Student: The target is CutA, a divalent-cation tolerance protein from Alphaproteobacteria. Its site mixes acidic loops with lysines, tyrosines and leucines, so a binder has to cover nonpolar surface while accommodating charges that would otherwise sit in water. How does an 88-residue minibinder handle that?

Target: MTKALLAYTTISDGEEARKLAHLLLTERIIACANILPPHQAIYRDDEDIHEGFEVGLLLKLLPDQETSLRAAIAKYHPYDIPAFLVWDAQTTTQFHEFLKTSCG

Starting binder: GRELTPDERKNRYLRRRYLRQMRRLERIAAEETDLPKRLYFISMIISNAKEFIREARESALPGELRPNIESAERKVAEYEALYARLSQ

Tutor: It presents two helices to the site. All structures and binding outcomes here are computer predictions, with nothing measured. Each round alters the working design, meaning the best so far. Swapped residues are the binder's, and the partners they touch are the target's.

Student: Binder L25 rests on target P78, and F41 on K75 and Y76. How does L25->E + F41->Q look for binding?

Tutor: Poor; predicted binding deteriorates. No reliable bound arrangement emerges. Making both nonpolar contacts polar may be the cause, but this round cannot separate them.

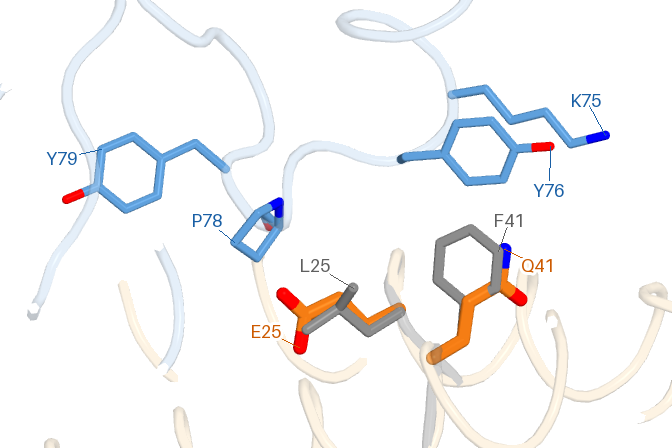
L25->E + F41->Q laid onto the earlier pose near target K75, Y76 and P78, with old side chains gray, new ones orange and target residues blue. In every panel, a dashed line is a polar contact in that particular model; only those that persist from model to model count as bonds in the text.

Student: Binder Y13 hydrogen-bonds to Y43 and lies against Y43, D45 and H50. Is Y13->L stronger, weaker or unchanged?

Tutor: Weaker, by prediction, and its placement is uncertain. Leucine has neither a flat ring nor a polar group, and this patch may need both.

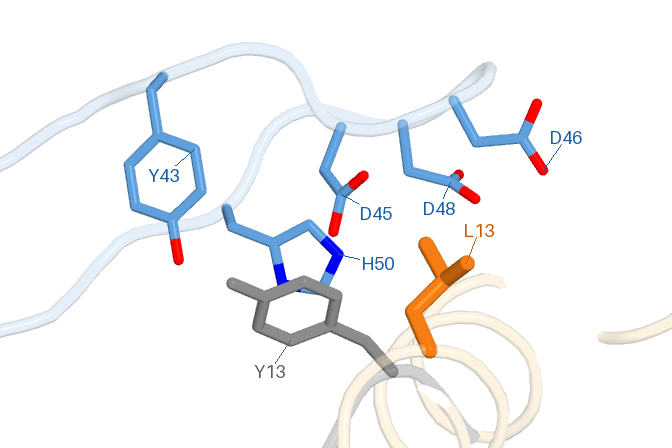
Y13->L near target Y43, D45 and H50.

Student: Binder K37 forms a salt bridge with E27, and both touches and hydrogen-bonds to Y76. Could K37->I weaken the interaction?

Tutor: Yes, it is expected to. The new contacts cannot be trusted, but isoleucine has no charge to pair with E27, a plausible cost.

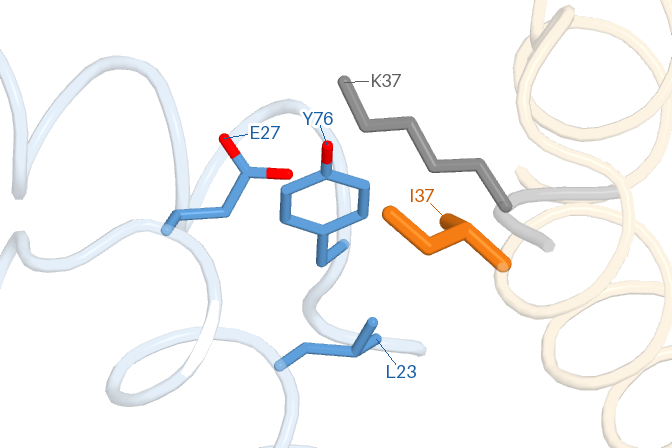
K37->I near target L23, E27 and Y76.

Student: Binder M44 lies against E16, K19 and P78, while Y13 occupies the Y43 patch. I need something at least as good as the working design. Does Y13->L + M44->I clear that bar?

Tutor: No, the prediction falls short, without a dependable pose. Y13->L already hurt alone, so this says little about M44->I.

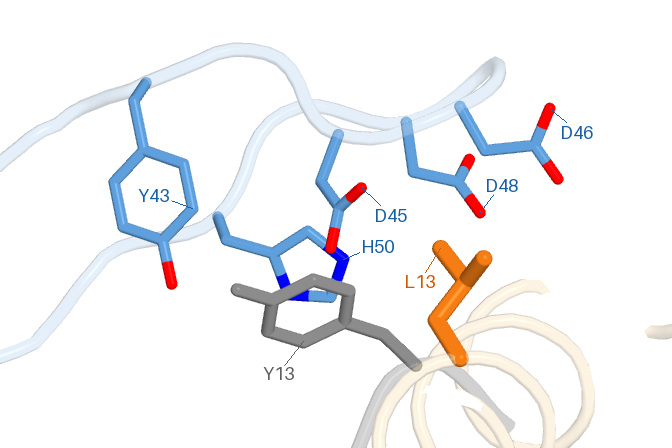
Y13->L, from the paired swap, near target Y43, D45 and H50.

Student: Binder R17 only grazes Y43, as N48 does E16. Does R17->M + N48->E reduce the hold on the target?

Tutor: No, the modelled hold is about the same, and neither swap is kept. M17 finds no lasting partner. E48 hydrogen-bonds to S12 and touches P78, but sits near negative E16, and binder K37 loses its bond to Y76. Gains and costs may cancel.

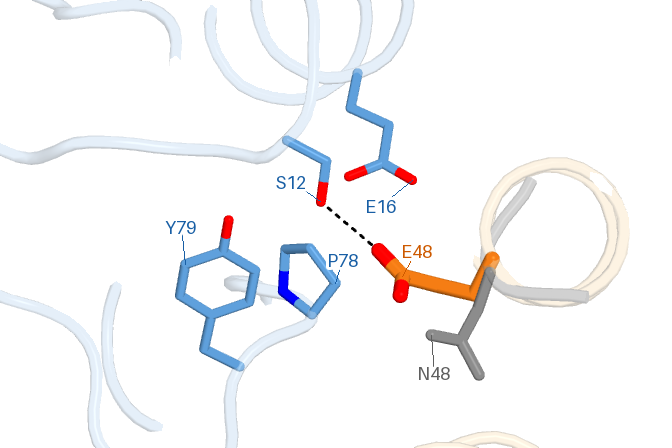
N48->E near target S12, E16 and P78.

Student: Binder K10 has no persistent target contact. Is K10->Q neutral?

Tutor: Yes, it computes as neutral. Q10 hydrogen-bonds to H50 and binder R9 settles against D48, but the new bond may merely replace one to water. The starting sequence remains the working design.

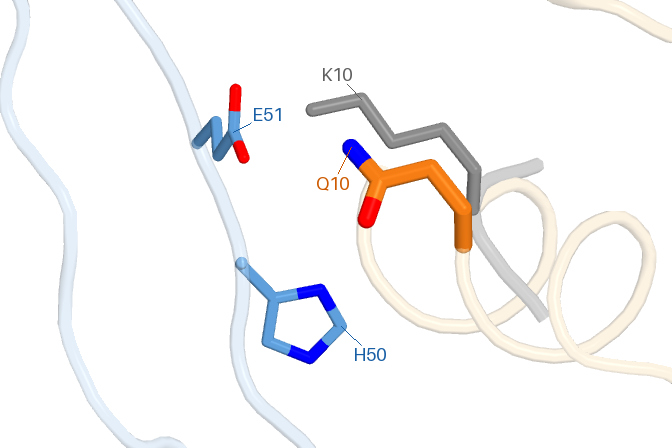
K10->Q near target H50 and E51.

Student: Binder R24 hydrogen-bonds to the backbone of A74, H77 and P78, and leans on Y79 and D80. How does R24->K look?

Tutor: Very promising: predicted binding improves greatly, and the swap is carried forward. K24 bonds to the backbone of A74, H77 and Y79, although binder K37 loses its bond to Y76. A target helix ends here, and lysine's compact charged tip probably fits its exposed carbonyls better than arginine's broad, flat group.

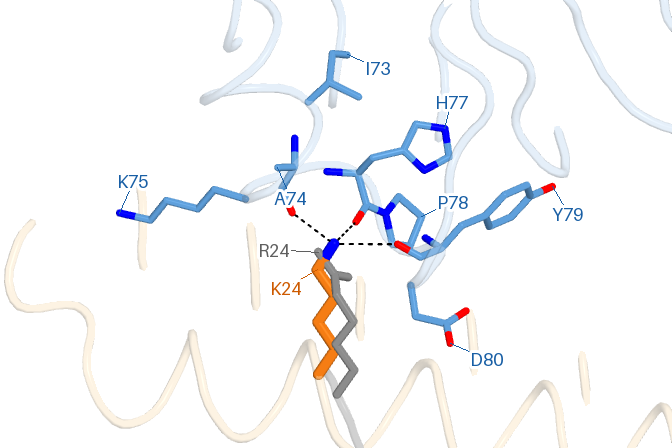
R24->K near target A74, H77, P78 and Y79.

Student: Binder Q21 rests on Y79. Which bin takes Q21->R: stronger, weaker or no change?

Tutor: Much stronger, as modelled, so it joins the working design. R21 still lies on Y79. Elsewhere, binder R20 gains packing against D80, binder S47 bonds to E16 instead of K19, and binder E51 trades its proximity to D13 for a bond to S12. Binder S43 loses a backbone bond to K19. Arginine may help by laying a positive charge over an aromatic ring in acidic surroundings.

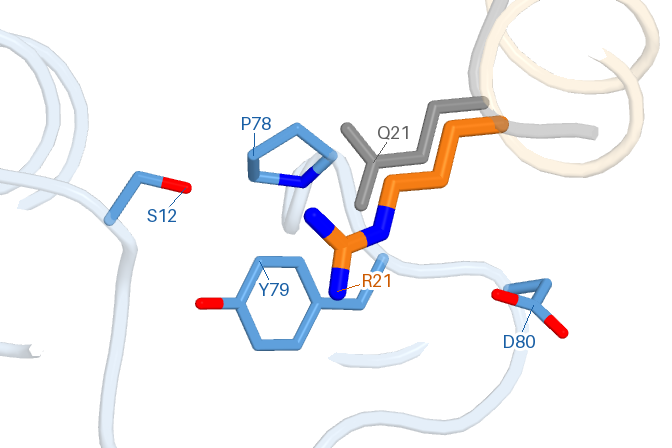
Q21->R near target P78, Y79 and D80.

Student: Binder I28 touches K75. Y40 nestles among K19, L20, L23 and Y76, bonding to the Y76 backbone. Could I28->V + Y40->E weaken the interaction?

Tutor: Yes, a severe weakening is predicted, leaving no credible pose. I suspect the carboxylate placed among leucines, though the shorter valine could contribute.

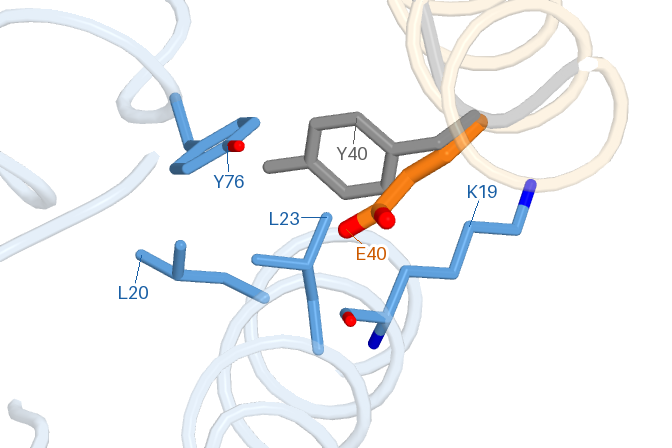
Y40->E laid onto the earlier pose near target K19, L20, L23 and Y76.

Student: Back to binder Y13, against Y43, D45 and H50. Does Y13->D at least match the working design?

Tutor: No, it falls far short in the prediction. The aspartate loses the ring's contacts and sits near target D48, so repulsion is a likely factor. Binder R20 also loses its salt bridge to D80, and binder E51 its bond to S12.

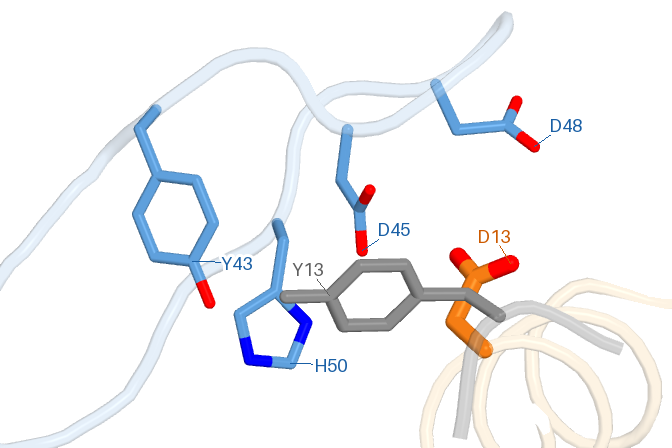
Y13->D near target Y43, D45, D48 and H50.

Student: Does Y40->L alone, replacing the ring that spans K19, L20, L23 and Y76, reduce the hold?

Tutor: Yes, the computed hold is reduced. Leucine keeps K19 and L23 but gives up L20 and Y76, including the backbone bond. Salt bridges to target K75 and D80 also disappear. Nonpolar character apparently cannot replace tyrosine's reach and hydroxyl.

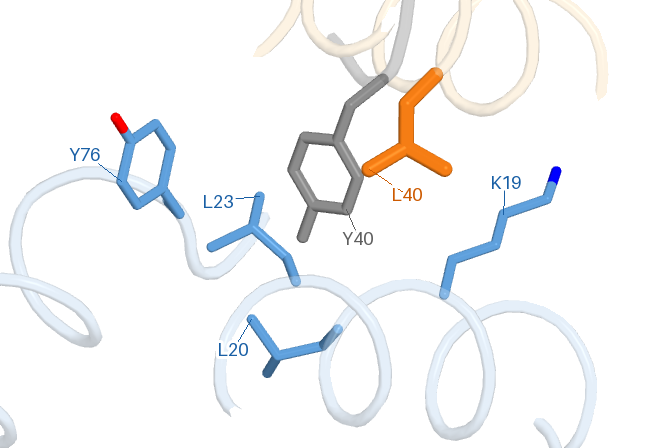
Y40->L near target K19, L20, L23 and Y76.

Student: Binder E51 bonds to S12 but lies near like-charged E16, and Y13 still covers Y43, D45 and H50. Is Y13->H + E51->R neutral?

Tutor: No, it is predicted to be beneficial, and both swaps are kept. H13 preserves tyrosine's contacts and adds a hydrogen bond to D45. R51 touches and bonds to S12 and forms salt bridges with target D13 and E16, while binder R17 gains a bond to Y43. Turning repulsion into attraction plausibly helps, as might the smaller polar ring, but neither swap can claim the credit alone.

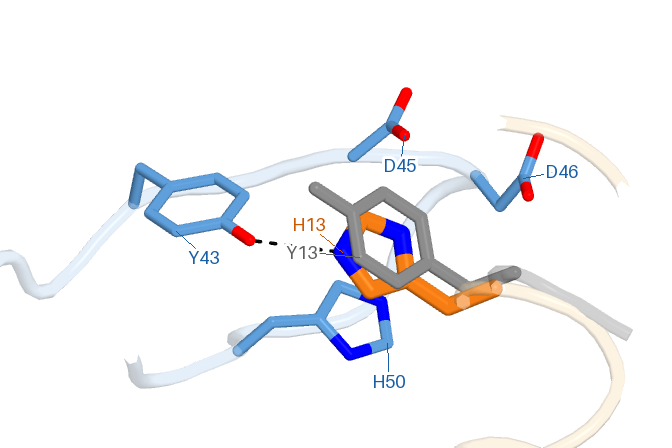
Y13->H near target Y43, D45 and H50.

Student: How does M44->I look by itself, where methionine meets E16, K19 and P78?

Tutor: Poor; modelled binding deteriorates. Isoleucine touches the same residues, so the contacts don't explain it. Perhaps its branched shape fits less comfortably than flexible methionine.

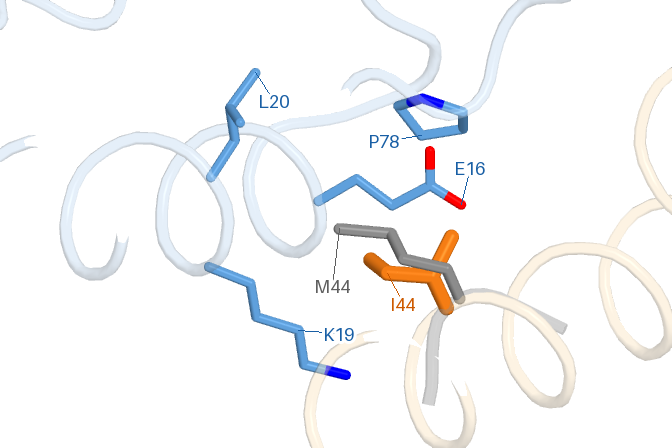
M44->I near target E16, K19 and P78.

Student: Binder R9 forms a salt bridge with D48, and R17 bonds to Y43. Would you sort R9->K + R17->H as stronger, weaker or unchanged?

Tutor: A weaker binder is expected. K9 keeps the salt bridge and H17 bonds to D45, but binder R20 loses its packing and charge pairing with D80. That indirect loss may matter, though which swap causes it is unclear.

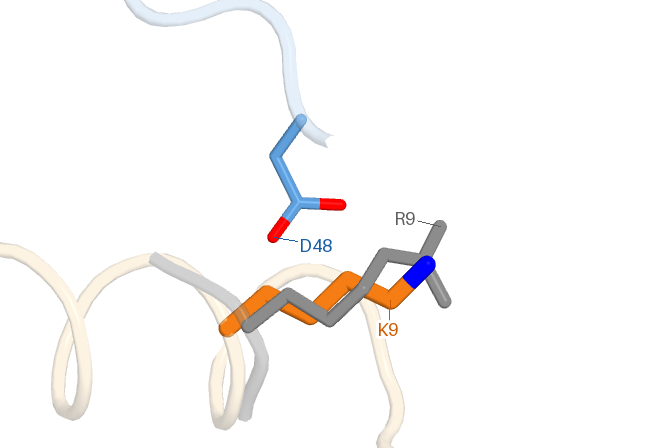
R9->K near target D48.

Student: Binder R21 lies on Y79. Could R21->Y weaken the interaction?

Tutor: Yes, the prediction is weaker, even though tyrosine touches both Y79 and D80. Arginine outranks both glutamine and tyrosine here, which suggests that positive charge matters more than added contact.

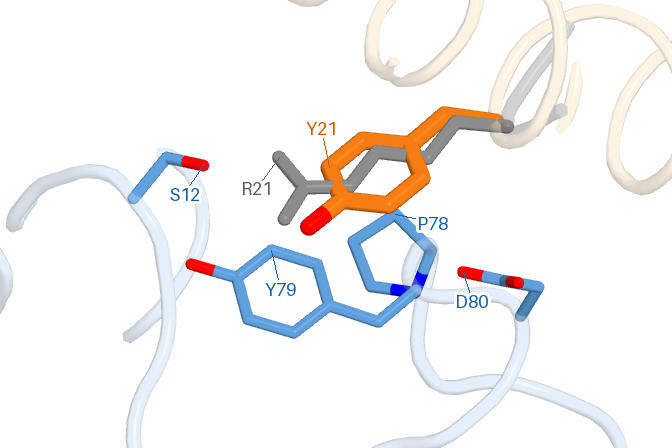
R21->Y near target Y79 and D80.

Student: Binder F41 sits against K75 and Y76. Does F41->E meet the working design's standard?

Tutor: Yes, it roughly matches it in predicted binding, though it isn't adopted. E41 only brushes those residues, while binder E32 takes over the hydrogen bond to Y76 from K37. The ring seems dispensable, which points toward L25->E in the first round, although the background and the replacement at 41 differed there.

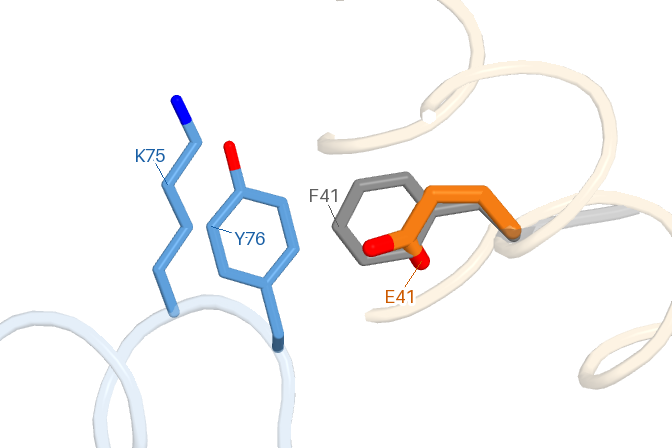
F41->E near target K75 and Y76.

Student: Binder L25 rests on P78. Does L25->R loosen the hold?

Tutor: Yes, the modelled hold drops sharply. R25 still touches P78, bonds to its backbone and pairs with E16. However, binder R20 loses D80 and binder I28 leaves K75. A long, charged side chain probably disturbs the fit around it, outweighing its own new bonds.

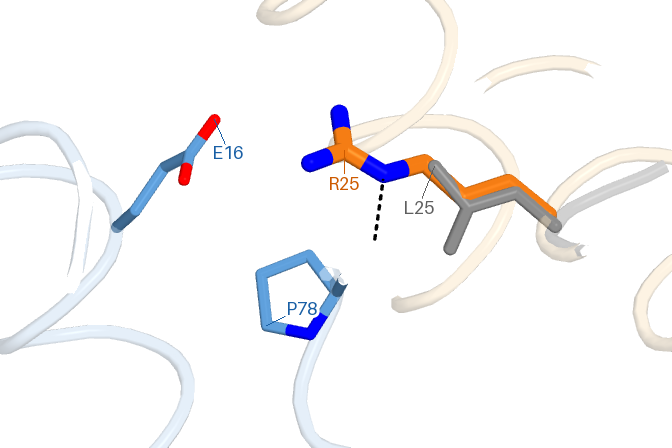
L25->R near target E16 and P78.

Student: Which design ranks best overall?

Tutor: The one carrying Y13->H + Q21->R + R24->K + E51->R. It is predicted to bind far better than the start, and its interface is modelled with confidence.

Final binder: GRELTPDERKNRHLRRRYLRRMRKLERIAAEETDLPKRLYFISMIISNAKRFIREARESALPGELRPNIESAERKVAEYEALYARLSQ

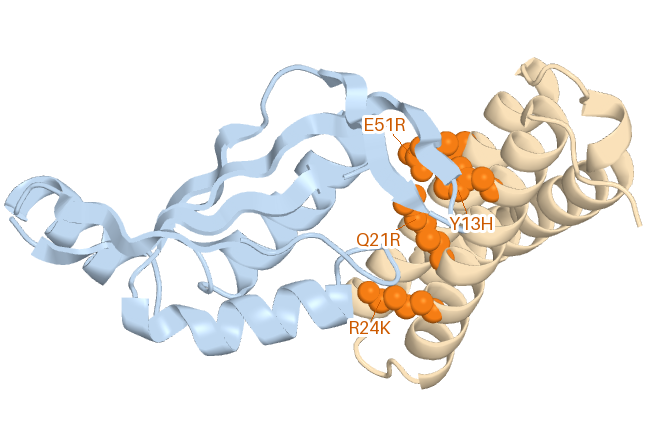
The whole final complex, with the target pale blue, the binder pale orange and side chains that differ from the start as orange spheres.

Student: So what does this target want from a binder?

Tutor: The predictions favor well-placed positive charge. The clearest gains come from lysine at binder position 24, meeting the backbone of target A74, H77 and Y79, and arginine at 21, lying on Y79. They also favor lysine at 37 opposite E27 and, as a pair, histidine at 13 with arginine at 51 facing target D13 and E16. Binder R20's salt bridge to D80 looks worth protecting, since several poorer variants lose it.

Between those charges, they favor particular shapes: a hydrogen-bonding ring at 13, leucine at 25 against target P78, tyrosine at 40 and methionine at 44. Positions 10, 41 and 48 appear more tolerant. They argue against leucine or aspartate at 13, either charge at 25, a shorter or acidic residue at 40, and isoleucine at 37 or 44. An added contact is not enough to improve predicted binding, so judge each swap by what its neighbors keep as well.